# Side-chain requirements of a minibinder against an Aquimarina Lrp/AsnC regulator

The target is an Lrp/AsnC family transcriptional regulator from Aquimarina, possibly a single domain of it: MVKDKLDQKIIKLLKSNSRFSYAQIGREIGLSSSAVGERIQRLEETDVIEFYTTVINYEKLGYSLSAYISIRFKTADNFFHFVKLMGDFSEILECSRVTGDTSLIMKVIVCDHHHLEDFIDNISQYGIPSTSLILSDIVKEGIVIKKNIGRHHI

The starting design is a helical minibinder of 75 residues: SSRRISRYYRYLIRRAISGLDFLISQYGASPEDIEEFKRLVDEFKTGNLNSDDLKELYRKLRELFDRVIDDLINQ

Computed backbone of the complex, before any changes:
């Protein structure tokens, strides 16, 4: 656990917007720009901050559906074949090996229900999939997304 | 920037090492591939690697990963 209170504040600010300047962060937490920079460099060098990326609104790119898909492999050979081919499935945004009865859980994006059906058919040859269509995101990347939606949503 | 590129490749390398370690531990690999894996891990942990070095190390890890998985498919 990060025990330094200023480091904790820096992490919280960067989680909300990593494009904040060191000066902006410094004004918020009471440090000079250089002191912020030194702390961020240490957090990066010690792998507390792993890397920076961008969150994409895939609906704007034509991906109207997203789903969590778990797959249970019947054999190790099926698992090896799926892992070999995983790079060919551009639909997969996240894939994690999990404990329990499920071998892998994926977050996928697709253009429509026909695309989802095709994806499921393609992976079904390797194992038994279970699909959960995502209706909406409530928290995404640690950020609350739906807090301003009317009462009929919550 | 070069620092962001290096951090991205360090992340990719750590994921590749984790995946290879899992496959080798659970299913095995040839002694040659196990020795190569150990050399690549040591290079990552002890080397003074610039961004070009990190890209090359990642390429080697990806090649090793593909070879290990291919051997498992064909056994």
């Amino acid at each position: 656990m990060v025990k330094d209170k200023l480091d904790q504040k820096i992490i919280k600010l960067l989680k909300s917007n990593s494009r904040f300047s060191y000066a902006q962060i410094g004004r918020e937490i009471g440090l000079s720009s250089s002191a912020v920079g030194e702390r961020i460099q240490r957090l990066e060098e010690t792998d507390v901050i792993e890397f920076y990326t961008t969150v994409i609104n895939y609906e704007k790119l034509g991906y109207s559906l997203s789903a969590y898909i778990s797959i249970r492999f019947k054999t190790a050979d099926n698992f090896f074949h799926f892992v070999k081919l995983m790079g060919d499935f551009s639909e997969i945004l996240e894939c994690s090996r999990v404990t329990g009865d499920t071998s892998l859980i994926m977050k996928v994006i697709v253009c429509d229900h026909h695309h989802l059906e095709d994806f499921i058919d393609n992976i079904s040859q390797y194992g038994i999939p279970s699909t959960s269509l995502i209706l909406s995101d409530i928290v995404k990347e640690g950020i609350v997304i739906k807090k301003n939606i009317g009462r009929h949503h919550i | 920037s070069s620092r962001r590129i290096s951090r991205y490749y360090r992340y990719l390398i750590r994921r590749a090492i984790s995946g290879l370690d899992f496959l080798i531990s659970q299913y095995g690999a040839s002694p040659e591939d196990i020795e190569e894996f150990k050399r690549l891990v040591d290079e990552f942990k002890t080397g003074n690697l610039n961004s070009d070095d990190l890209k090359e190390l990642y390429r080697k890890l990806r090649e090793l990963f593909d070879r290990v998985i291919d051997d498992l498919i064909n056994q």

The site has two parts. An acidic stretch of the target, comprising E44, D47 and E50 beside the aromatic F51 and Y52, faces the arginine-rich beginning of binder helix 1. A largely hydrophobic patch, formed by target F79, F80 and V83 and bordered by H81, K84 and R97, meets the far end of helix 1 together with helix 3.

All structures and binding outcomes described here are computational estimates, and none has been measured. Substitutions always refer to the binder, and each variant is compared with its parent, the best design up to that point.

## 1. R4K

In helix 1, the parent's R4 only grazes target Y52. Applied to the parent, R4K is predicted to be binding-neutral. The lysine does pack against Y52, but exchanging one long cationic side chain for another apparently changes little, and R4 is kept.

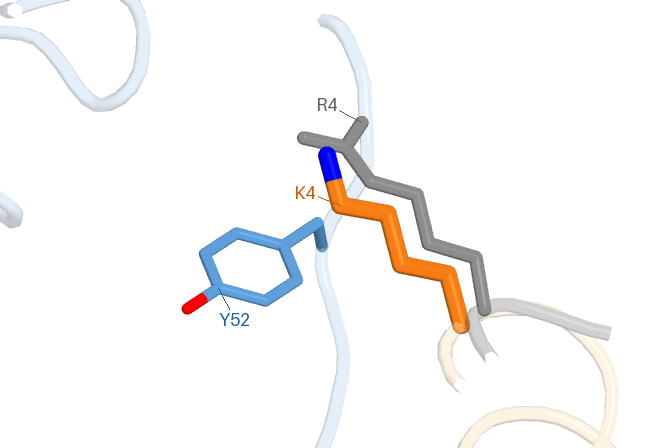
R4K beside target Y52, with the old side chain in gray, the new one in orange and the target residue in blue. Throughout, dashed lines are the polar contacts of just the one model drawn; the description keeps to bonds found in a majority of the models.

## 2. Y27I

Binder Y27, late in helix 1, rests against target A76 and F80. Y27I makes for a much worse predicted binder and is discarded. No reliable binding pose emerges, possibly because a short, branched side chain cannot reach the surface covered by the aromatic ring.

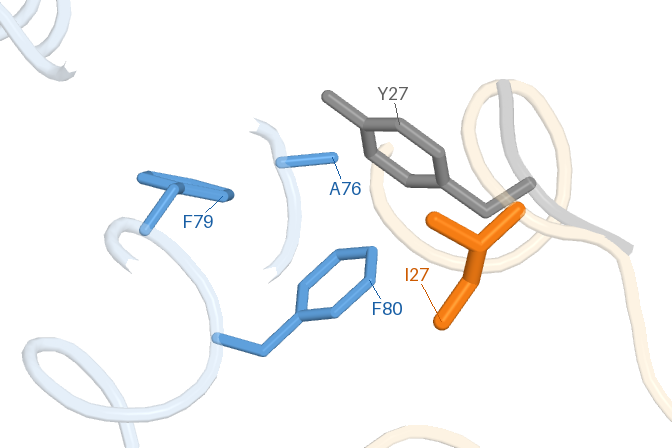
Y27I superimposed on the parent's pose, with target A76, F79 and F80.

## 3. R3Q/R7N/I69Y

Binder R3 forms a salt bridge with target E44. Binder R7 pairs with target D47, packs against E44 and E50, and hydrogen-bonds to the E44 backbone, while I69 in helix 3 contacts target F80, V83 and K84. For R3Q/R7N/I69Y, we would expect binding to be far weaker than the parent's. The complex cannot be modelled with confidence, and the parent stands. Lost charge pairing and crowding by the tyrosine are both plausible causes.

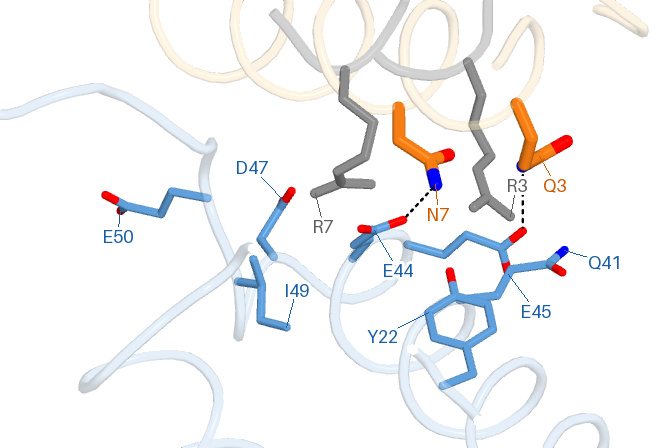
R7N and R3Q, with target residues including Y22, E44, D47 and E50.

## 4. R4H/S6R/I69L

In the parent, R4 lightly touches target Y52, S6 has no persistent partner, and I69 lies against target F80, V83 and K84. Together, R4H/S6R/I69L is predicted to favor binding, and this variant becomes the parent.

H4 packs against target Y52, R6 makes no lasting contact, and L69 keeps the partners of the isoleucine. Elsewhere, binder R10 gains a salt bridge to target D47, and binder R14 adds packing on D47 and a salt bridge to E50. The gain may reflect better packing or this wider charge network, but it cannot be assigned to any one substitution.

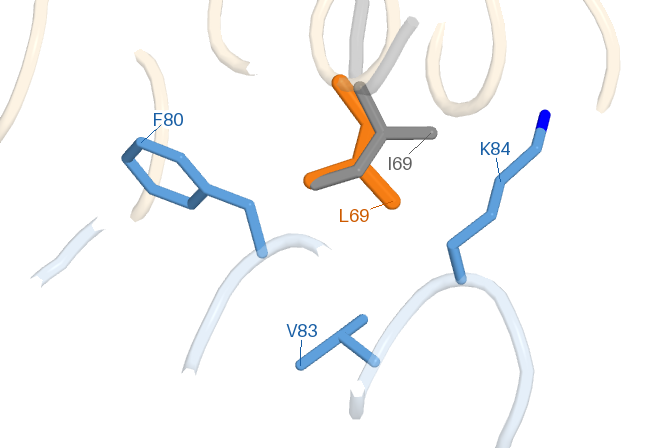
I69L among target F80, V83 and K84.

## 5. R14L/F22I/I73V

Binder R14 pairs with target D47 and E50, F22 lies against target F79 and R97, and I73 in helix 3 meets target F80 and H81. R14L/F22I/I73V makes for a far worse computed binder and is not retained. Its placement on the target is uncertain, perhaps because removing a charge and shrinking two hydrophobic residues weakens both parts of the interface at once.

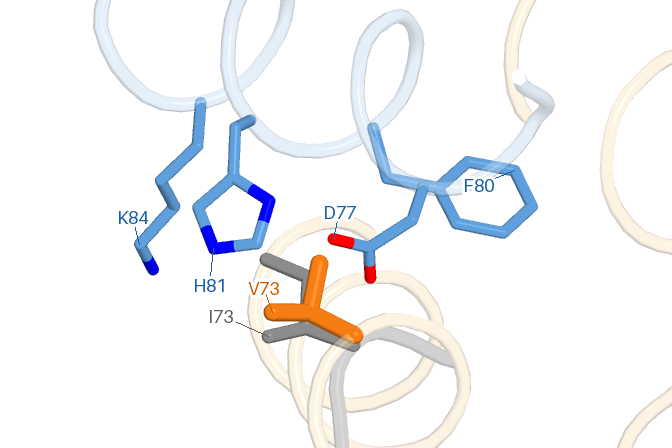
I73V overlaid on the parent's pose, with target D77, F80, H81 and K84.

## 6. F22V/F65L/L72A

Binder F22 contacts target F79 and R97, while F65 and L72 in helix 3 touch target V83 and F80, respectively. We would expect F22V/F65L/L72A to bind much more weakly than the parent, which is kept. No dependable pose is found. All three side chains become smaller, which probably leaves the hydrophobic patch poorly covered.

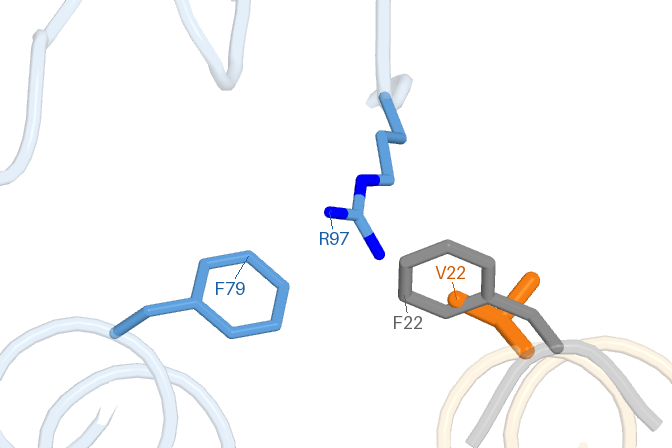
F22V with target F79 and R97.

## 7. D53E

Binder D53 lies in helix 3 and has no stable contact with the target. D53E is computed to be binding-neutral. The glutamate likewise finds no partner, as seems reasonable for a conservative change away from the interface, and D53 stays.

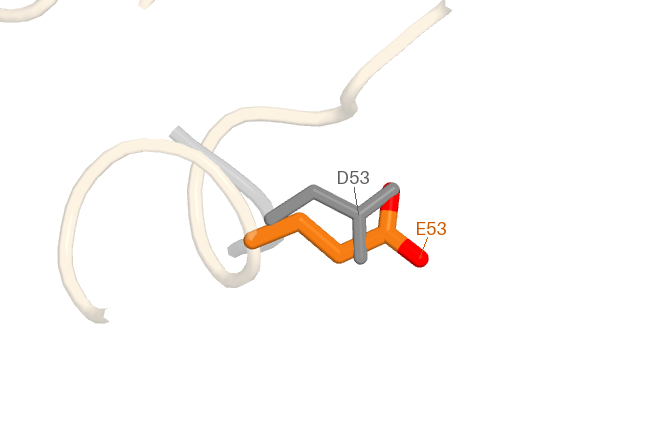
D53E, with no target residue near enough to be drawn.

## 8. F22A

The ring of binder F22 sits against target F79 and R97. On its own, F22A makes for a worse predicted binder and is set aside. The alanine loses both contacts, although binder L23 now packs against target F80 and binder Q26 hydrogen-bonds to target R97. These additions apparently fail to replace a ring suited to both an aromatic and a cationic neighbor.

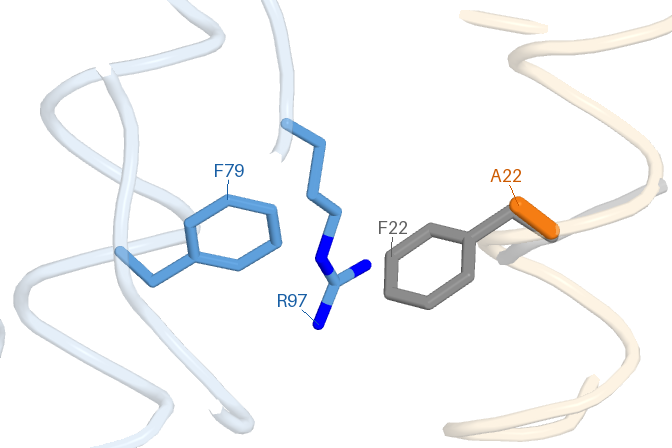
F22A with target F79 and R97.

## 9. Y8V/L69V/D70A

Binder Y8 in helix 1 brushes target F51. In helix 3, L69 contacts target F80, V83 and K84, and D70 forms a salt bridge with that lysine. For Y8V/L69V/D70A, expected binding is far weaker than the parent's, so the parent remains. The model settles on no trustworthy pose. Reduced packing, the missing carboxylate or both could be responsible.

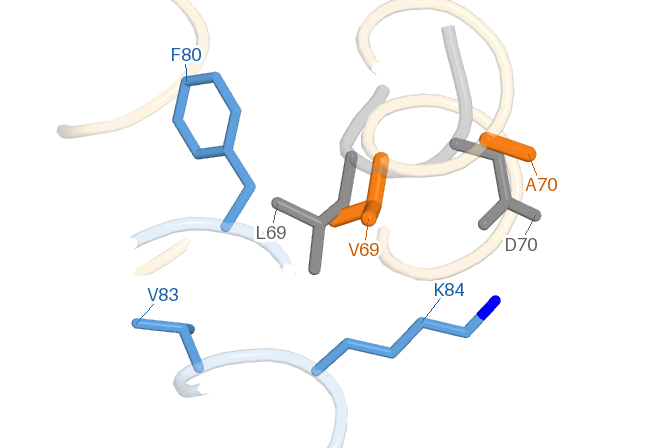
L69V and D70A with target F80, V83 and K84.

## 10. I73S

Binder I73 packs against target F80 and H81. Applied to the parent, I73S is predicted to disfavor binding strongly and is rejected. The serine still touches H81 but loses F80, and the salt bridge from binder R14 to target E50 also disappears. This single substitution suggests that hydrophobic contact between position 73 and target F80 is an important support for the interface.

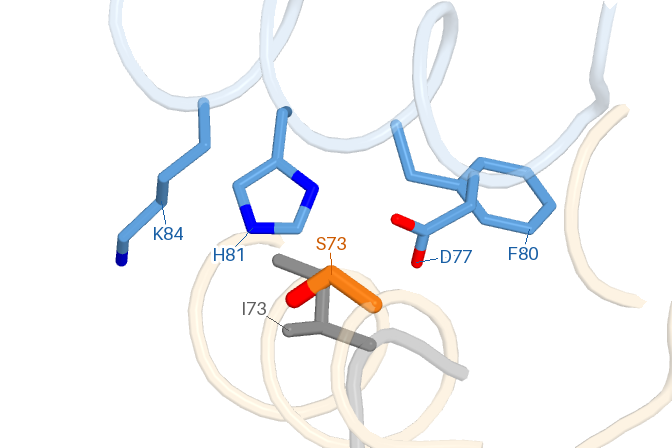
I73S with target D77, F80, H81 and K84.

## 11. R10H/F22E/I73T

Binder R10 pairs with target D47, F22 contacts target F79 and R97, and I73 contacts target F80 and H81. R10H/F22E/I73T makes for a much poorer modelled binder and is dropped. Its bound arrangement is unresolved. The result is consistent with the cost of replacing F22 or I73 individually, and the mostly neutral histidine may also give up the salt bridge.

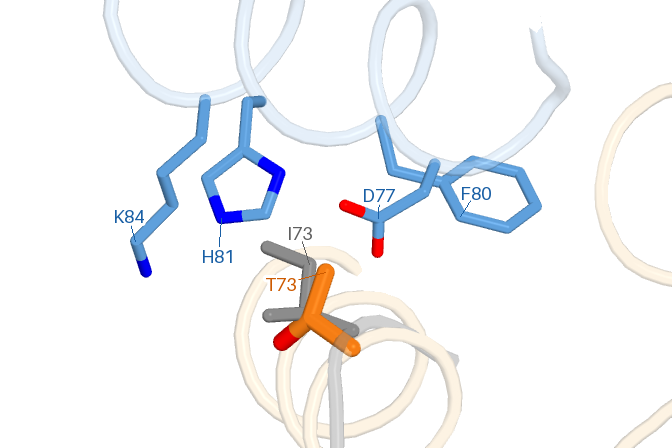
I73T placed on the parent's pose, with target D77, F80, H81 and K84.

## 12. L69F

Binder L69 sits among target F80, V83 and K84. For L69F, we would expect far weaker binding than the parent's, and leucine is retained. The variant cannot be positioned reliably. Because phenylalanine is also hydrophobic, the likely difficulty is shape: a rigid ring may not fit the space that accommodates leucine or isoleucine.

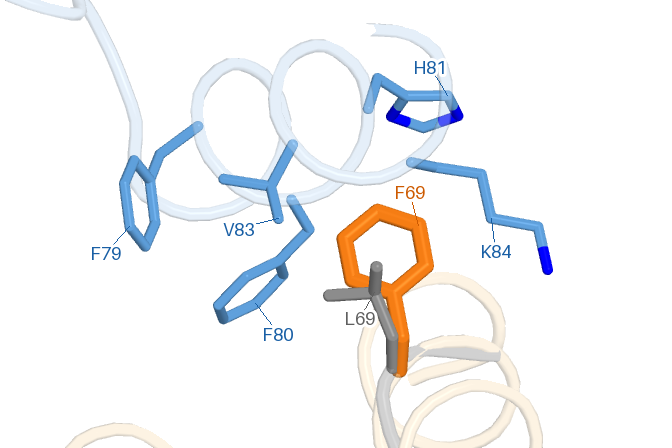
L69F superimposed on the parent's pose, with target F79, F80, H81, V83 and K84.

## 13. L23M/L72W/I73W

Binder L23 in helix 1 skims target F79 and F80, while L72 and I73 both pack against F80, the latter also reaching target H81. L23M/L72W/I73W is computed to disfavor binding heavily and is not carried forward. No convincing complex results, plausibly because two adjacent tryptophans overcrowd the surroundings of F80.

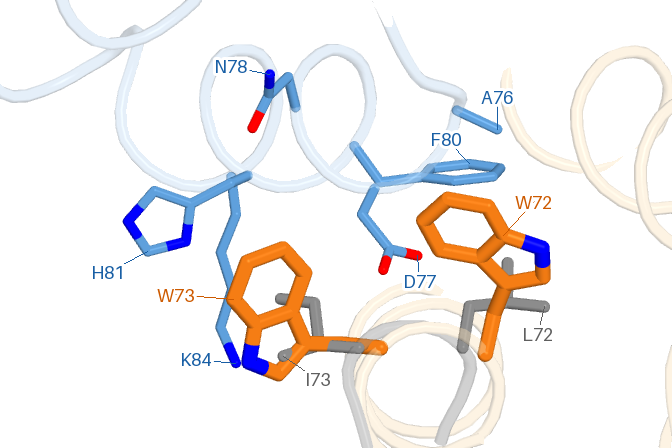
I73W and L72W, with target residues including D77, F80, H81 and K84.

## 14. F65L

Binder F65 contacts target V83. F65L makes for an essentially unchanged predicted binder, and the parent stays in place. The leucine has no consistent target contact, so this interaction appears dispensable. By inference, the loss in variant 6 owes more to F22V, L72A or the combination than to F65L alone.

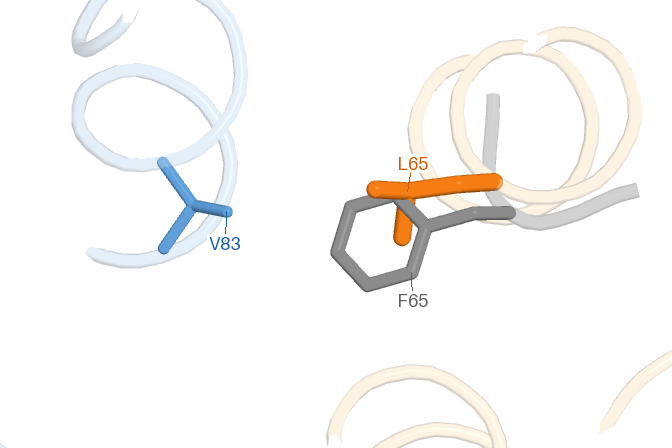
F65L beside target V83.

## 15. R7L

In the current parent, R7 forms a salt bridge with target D47, hydrogen-bonds to the E44 backbone, and packs against E44 and F51. For R7L, we would expect binding to be stronger than the parent's, and the variant becomes the new parent.

The leucine gives up both polar interactions but packs against target E44, E50, F51 and Y52. Despite the surrounding acids, this spot seems to reward nonpolar contact with the aromatic residues and the aliphatic parts of the glutamates. Binder R10 and R14 still pair with target D47, which may make the arginine's charge redundant.

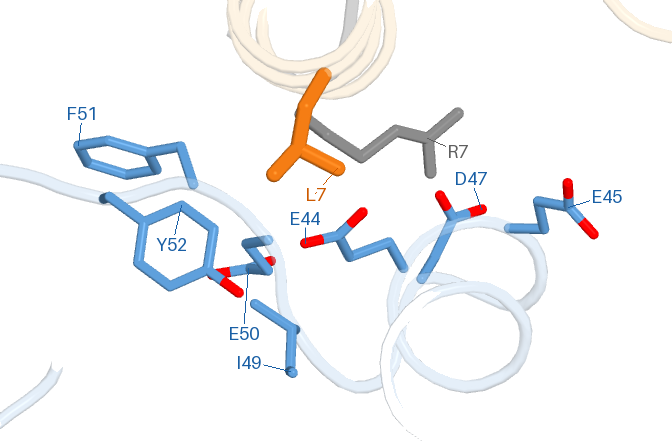
R7L, with target residues including E44, D47, E50, F51 and Y52.

## 16. L7I/Y27Q/I73L

Binder L7 contacts target E44, E50, F51 and Y52; Y27 now rests on target F79 and F80; and I73 meets target F80, H81 and K84. Applied to the parent, L7I/Y27Q/I73L is predicted to disfavor binding markedly and is discarded.

I7 keeps only E44 and F51, Q27 makes no sustained contact, and L73 retains the partners of the isoleucine. Binder L23 and Q26 gain contact with target F80. The lost packing points toward positions 7 and 27, the latter in agreement with Y27I, although an effect of I73L cannot be excluded.

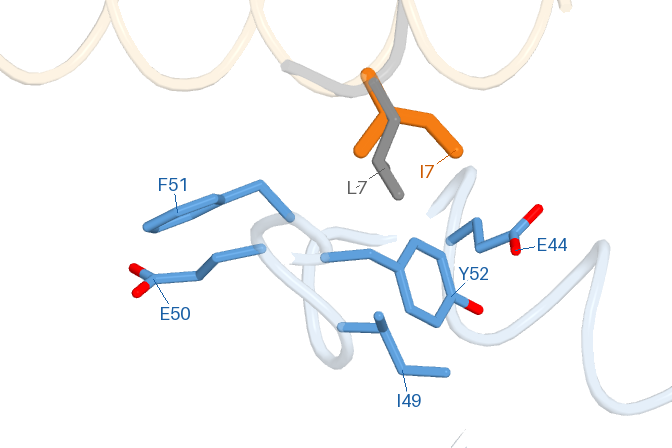
L7I with target E44, I49, E50, F51 and Y52.

## 17. R3Y/D70W/I73F

Binder R3 hydrogen-bonds to target Y22 and pairs with target E44, D70 pairs with target K84, and I73 packs against target F80, H81 and K84. R3Y/D70W/I73F makes for a far worse predicted binder, leaving the parent in place. No well-defined pose is obtained. The aromatic replacements cannot form the original salt bridges and may also be too bulky.

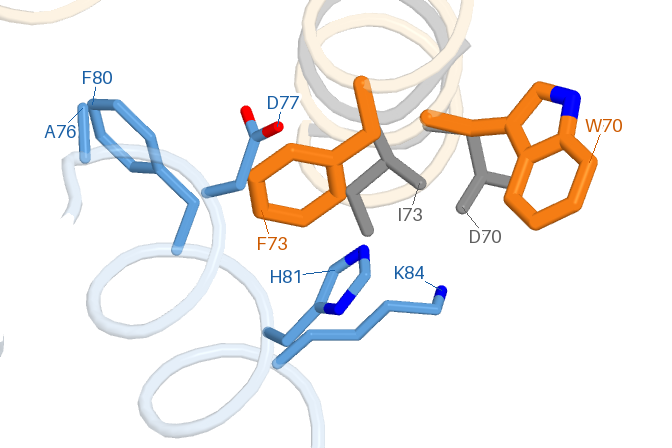
I73F and D70W with target A76, D77, F80, H81 and K84.

## The final design and what the target favors

The best design is variant 15, which carries R4H/S6R/R7L/I69L. It has a confidently modelled interface and is predicted to bind far better than the starting design.

Its sequence is: SSRHIRLYYRYLIRRAISGLDFLISQYGASPEDIEEFKRLVDEFKTGNLNSDDLKELYRKLRELFDRVLDDLINQ

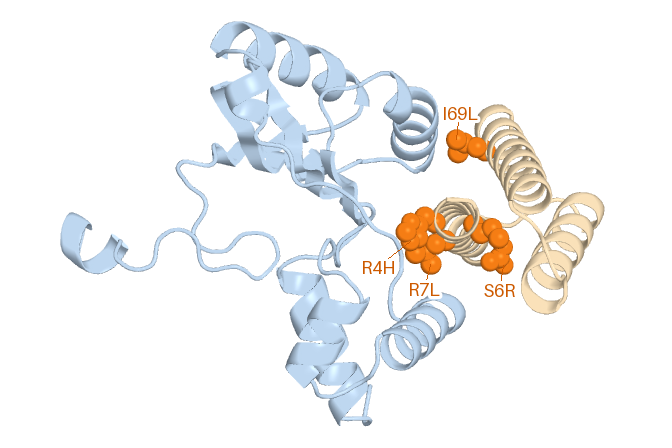
The final complex, with the target in pale blue, the binder in pale orange and the side chains that differ from the start as orange spheres.

Along the target's acidic stretch, the predictions favor leucine at binder position 7, packed against target E44, E50, F51 and Y52, with binder H4, Y8 and Y11 also covering the aromatic residues. Around this cluster, binder R3, R10 and R14 pair with target E44, D47 and E50. Their individual contributions are not isolated, nor is that of the salt bridge between binder D70 and target K84.

At the hydrophobic patch around target F79 and F80, the predictions favor aromatic rings at binder positions 22 and 27 and medium-sized aliphatic residues in helix 3: leucine at 69, isoleucine at 73 and, on less direct evidence, leucine at 72. Positions 4, 53 and 65 tolerate conservative changes. The clearest things to avoid are removing the ring at 22 or 27, introducing one at 69, and placing a small polar residue at 73.